Mutating a minibinder against a Rhodococcus nuclear transport factor 2 family protein

Target sequence: MNNPRAHAASRATARETVERYYELIDNGEVEAIDTFVVEHFSADSFVHRPESLRGGGRLDGLERVRRFSTSAAKHSGGPGAMRIGTVLVDPCADGWNILVELHFRIGDNWSRAMEWWTFHDGKATGIQAFYWDTAAMLAPASANVETV

Starting binder: SSSVKTSLFFLLQFIFFKEARTGLEEEVDKFFDKLDKIDDPEEALKLAREEEKKLLAAYEKKQ

All structures and effects here are computed, not measured, and each outcome comes from comparing predicted interfaces.

What does A57->E, in the binder's third helix, do? Predicted affinity decreases. A57 has no steady contact with the target, yet the mutant cannot be placed with confidence, so the contacts offer no explanation. The starting design remains the parent sequence, the best so far, on which each mutant is built.

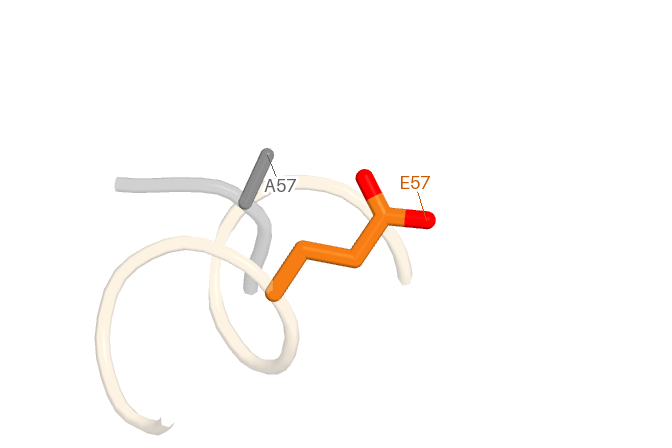
A57->E, with no target residue near enough to draw; close-ups show the old side chain in gray, the new one in orange and target residues in blue. Only one of the repeated predictions is pictured each time, with dashes for its possible hydrogen bonds; some don't hold up in repeat predictions, and the text doesn't count them.

How does S3->E, near the start of the first helix, fare? It comes out ahead in the prediction and joins the parent sequence. Neither serine nor glutamate touches the target steadily here, and the binder's L35 loses a backbone hydrogen bond to target K74, so the contacts leave the gain unexplained.

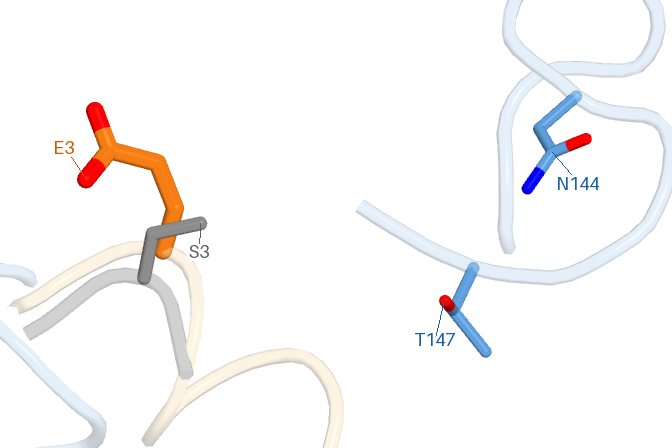
S3->E, with target N144 and T147.

What happens when F14->V is paired with F32->S? The modelled interaction gets much weaker, and both are dropped. In the parent sequence, F14 on the first helix lies against target R54, and F32 on the second against target R67. The mutant has no reliable pose. Losing aromatic surface against these long arginines may matter, but neither mutation can be blamed individually.

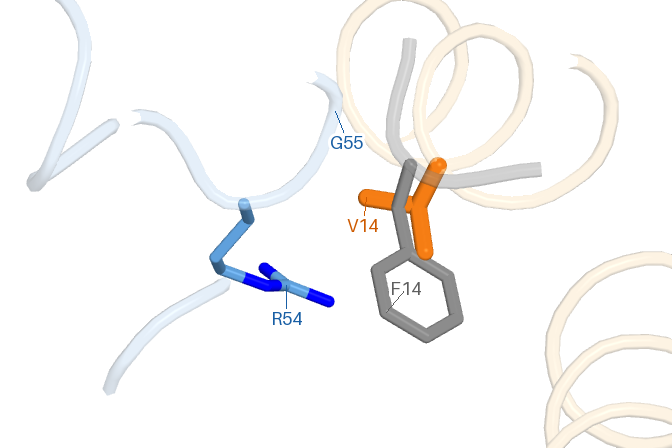
F14->V, with target R54 and G55.

What about E19->D, in the first helix? Predicted affinity decreases sharply, so E19 stays. The glutamate rests against target R64 and forms a salt bridge with it, whereas aspartate makes no lasting contact. The binder's S2 and K18 also lose hydrogen bonds, to target D108 and G56 respectively. Aspartate keeps the charge but is one carbon shorter, which suggests that reach matters here.

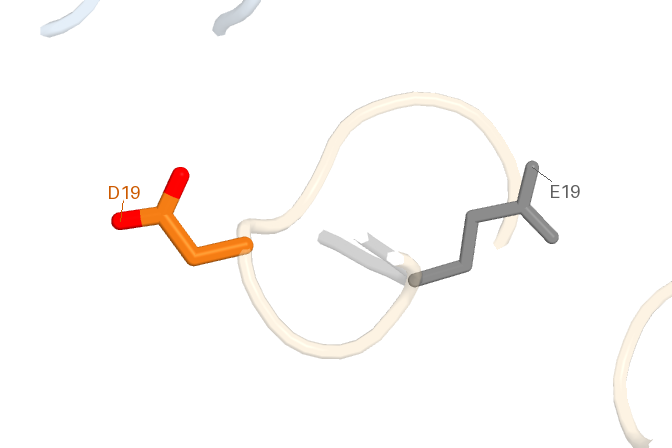
E19->D, with the old binder laid onto the new pose and no target residue near enough to draw.

How do F14->D and L56->E perform together? The modelled interaction gets stronger, and both enter the parent sequence. The binder trades F14's packing on target R54 for a salt bridge from D14 to target R49. Position 56, in its third helix, only grazes R54 before and after. The pose shifts: binder E3 now meets target G107, and T6 meets G77 and R105, while S2 lets go of D108 and F9 leaves I106. Acidic side chains plausibly suit this arginine-rich loop, though the credit cannot be divided.

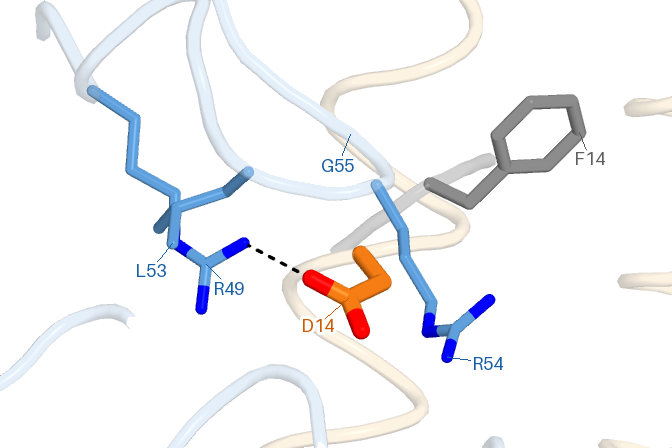
F14->D, with target R49, L53, R54 and G55.

What is the effect of L35->K, in the second helix? This mutant comes out far behind in the prediction and is discarded. L35 sits against target H75, but lysine finds no steady partner. The binder shifts, gaining contacts along target G55, G56 and R58 while its T6 loses G77, R105 and G107. A compact nonpolar side chain seems to suit the histidine ring better than a flexible, charged one.

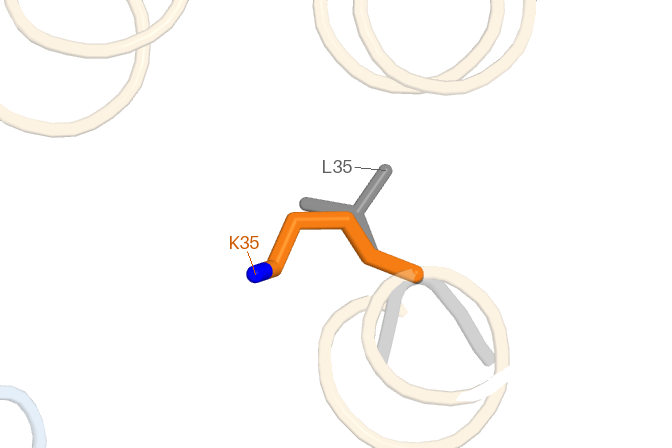
L35->K, with the old binder laid onto the new pose and no target residue near enough to draw.

And K53->R, in the third helix? Predicted affinity is essentially unchanged, and the parent sequence keeps its lysine. Neither side chain holds a contact with the target, and the positive charge is preserved, which fits a neutral result.

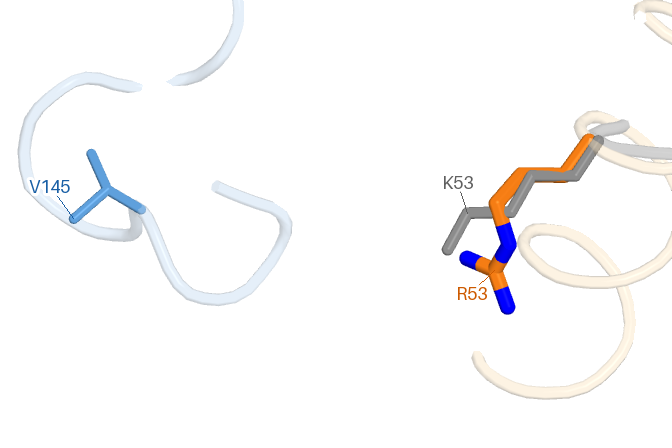
K53->R, with target V145.

What follows from combining F9->H with D36->W? Predicted affinity decreases greatly, and neither is kept. The binder's F9, on the first helix, nestles against target I25, A72 and S76, while its D36, on the second, only brushes K74 and H75. No confident placement emerges for the mutant. A polar histidine may fit poorly in that largely nonpolar site, but the bulky tryptophan could also be responsible.

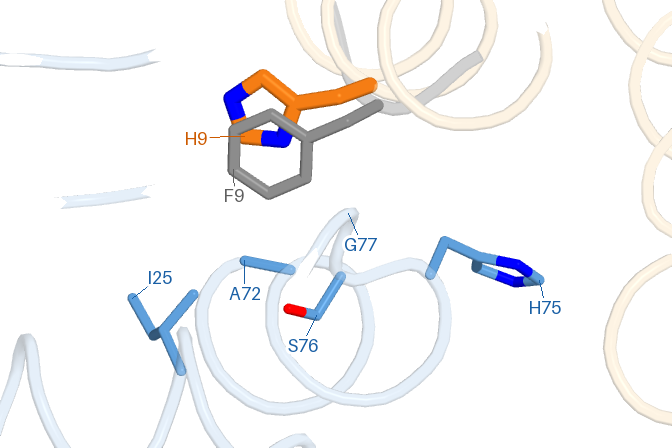
F9->H, with the mutant laid onto the earlier pose beside target I25, A72, H75, S76 and G77.

How does the binder respond to K18->L with I38->V? It falls far behind in the prediction, and the parent sequence stands. K18, in the first helix, hydrogen-bonds to the backbone of target R54, while I38, in a binder loop, has no steady contact. Leucine's side chain cannot make that bond, but with two mutations and an uncertain pose, the cause stays open.

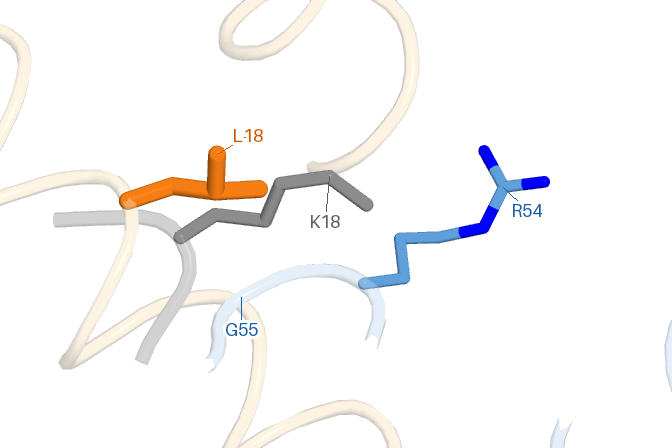
K18->L, with target R54 and G55.

What does D29->T do in the second helix? The modelled interaction gets far weaker, so D29 is retained. The aspartate forms a salt bridge with target R64, and a backbone hydrogen bond links it to target R67. With threonine, no dependable pose is found. A negative charge beside these arginines appears important, and threonine has none.

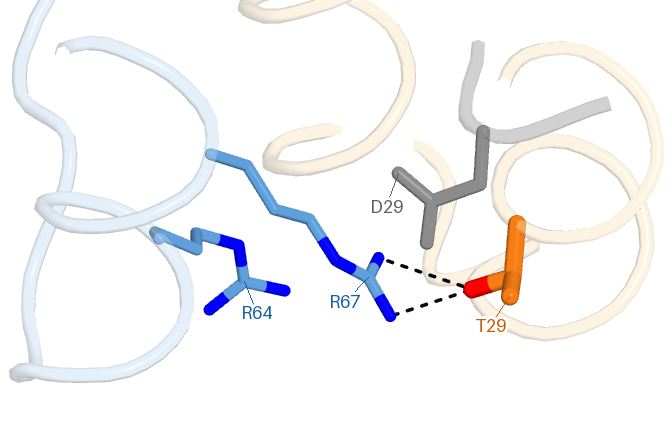
D29->T, with target R64 and R67.

What about L8->M together with F17->L, both in the first helix? Predicted affinity decreases steeply, and the pair is set aside. The binder's L8 hardly reaches target H75, but its F17 is enclosed by target V47, H48, R49, G55 to G57, L59 and F68. The mutant cannot be positioned reliably. Leucine probably fills that pocket less well than a flat ring, although F17->L is not tested alone.

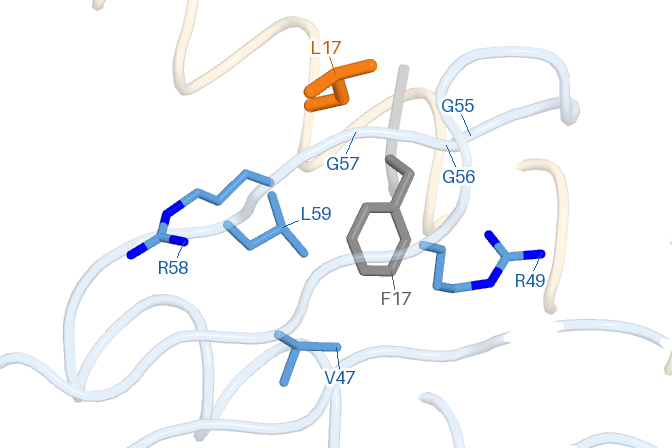
F17->L, with target V47, R49, G55, G56, G57, R58 and L59.

How do F10->W and Q13->L fare in the same helix? Predicted affinity increases, and both are carried forward. Tryptophan keeps the phenylalanine's contacts with target F104, I106 and M137, reaches Y131 as well, and hydrogen-bonds to the backbone of R105. Leucine gives up the glutamine's packing and hydrogen bond with target R49 but still lies against F68. Elsewhere, binder D14 gains target G55 and binder A20 loses L59. The larger ring with its NH donor, the more hydrophobic neighbour for F68, or both may account for the gain.

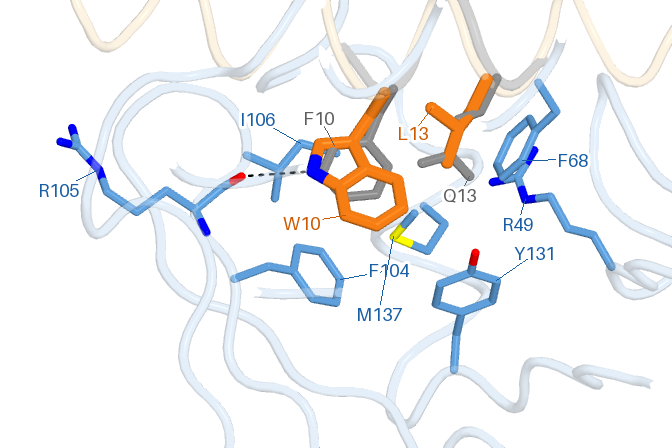
F10->W and Q13->L, with target R49, F68, F104, R105, I106, Y131 and M137.

What happens with K5->G and D14->E, also in the first helix? The mutant comes out well behind in the prediction, and both are rejected. In the parent sequence, K5 touches target G77, and D14 pairs with target R49 while resting on G55. The new pose is too uncertain to read. Glycine removes a side chain and tends to loosen helices, while glutamate may be too long for the site, so either could be the cause.

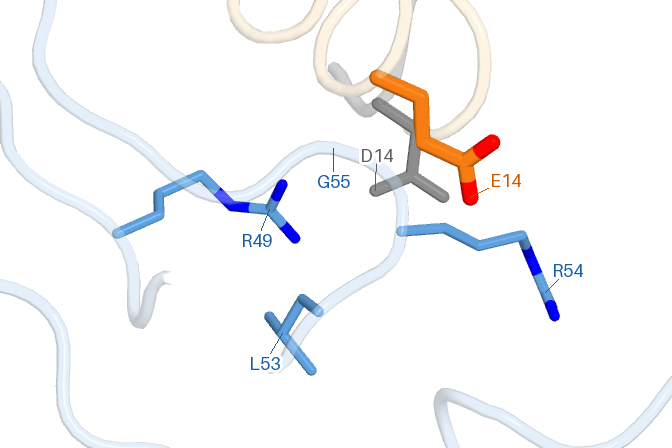
D14->E, with target R49, L53, R54 and G55.

What does S7->A do on its own? The modelled interaction gets weaker, and the serine stays. This first-helix residue only just touches target G107, and alanine loses even that, while the binder's own R49 picks up target V145. The hydroxyl may help beside the target's loop, but so faint a contact explains little.

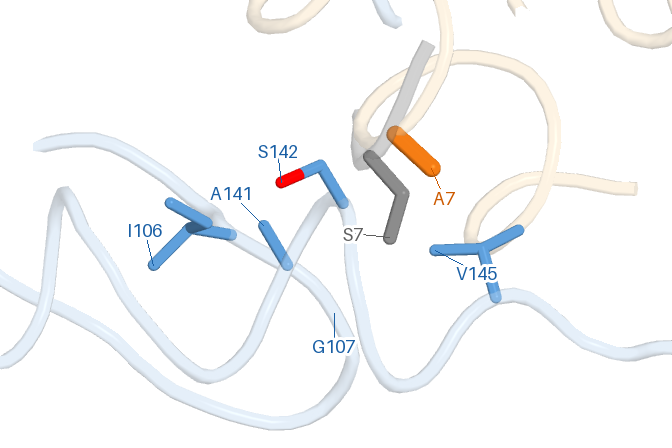
S7->A, with target I106, G107, A141, S142 and V145.

How does K18->W compare with the parent sequence? It comes out ahead in the prediction and is adopted. The lysine's hydrogen bond to the backbone of target R54 gives way to tryptophan packing on R54 and G55. The binder's A20 also regains target L59, and its F32 meets H75. A broad ring seems to suit this exposed stretch of loop. The lysine's bond is evidently dispensable, so the earlier result with leucine may reflect its smaller surface or the accompanying I38->V.

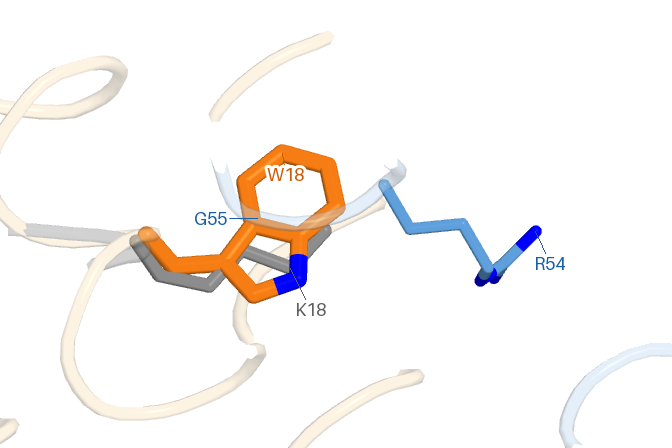
K18->W, with target R54 and G55.

What does S7->A do when joined by E52->Q? Predicted affinity decreases substantially, and neither is kept. In the current parent sequence, S7 hydrogen-bonds to the backbone of target G107, and E52, in the third helix, forms a salt bridge with target R54. Alanine loses its contact, and neutral glutamine merely skims R54. Binder F9, L13 and F16 gain contacts along the target's helix, but K5 and T6 lose G77, and T6 its bond to G107. S7->A was already unfavorable alone in the previous parent sequence, and the lost charge pair may add to the cost.

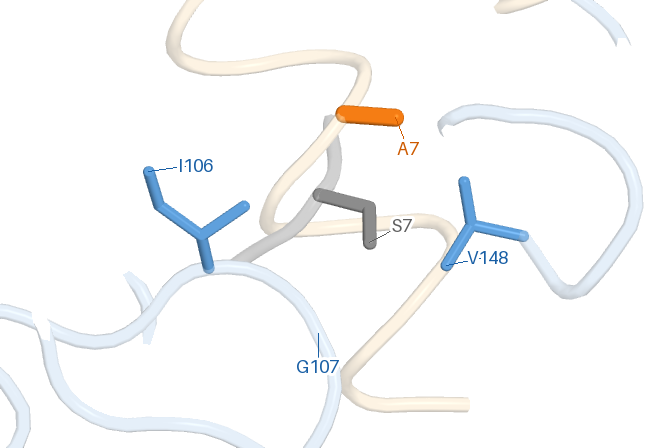
S7->A, with target I106, G107 and V148.

The best design overall carries S3->E, F10->W, Q13->L, F14->D, K18->W and L56->E. It comes out far ahead of the starting binder in the prediction, with a confidently modelled interface.

Final binder: SSEVKTSLFWLLLDIFFWEARTGLEEEVDKFFDKLDKIDDPEEALKLAREEEKKLEAAYEKKQ

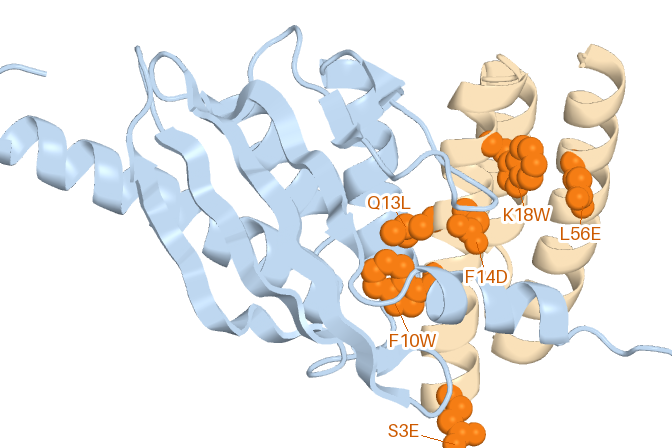
The whole final complex, with the target in pale blue, the binder in pale orange and side chains that differ from the start as orange spheres.

For this target, the predictions favor a first helix with large hydrophobic side chains: F9 against target I25, A72 and M82; W10 against F104, I106, Y131 and M137; L13 and F16 on F68; F17 between V47, L59 and F68; and W18 over R54 and G55. On the binder's second helix, nonpolar F32 and L35 cover target H75.

Around this core, they favor acidic residues facing the target's arginines: binder D14 for R49, E19 and E25 for R64, D29 for R64 and R67, D33 for R67, and E52 and E56 for R54. The small hydroxyl-bearing T6 and S7 bond to the backbone of target G107.

The clearest things to avoid, each tested alone in the predictions, are shortening the binder's E19, replacing D29 with threonine, putting lysine at 35, removing the hydroxyl of S7 and, for unclear reasons, placing glutamate at 57. Changing F9 or F17, lengthening D14 and neutralizing E52 also look risky, though that evidence comes only from paired mutations.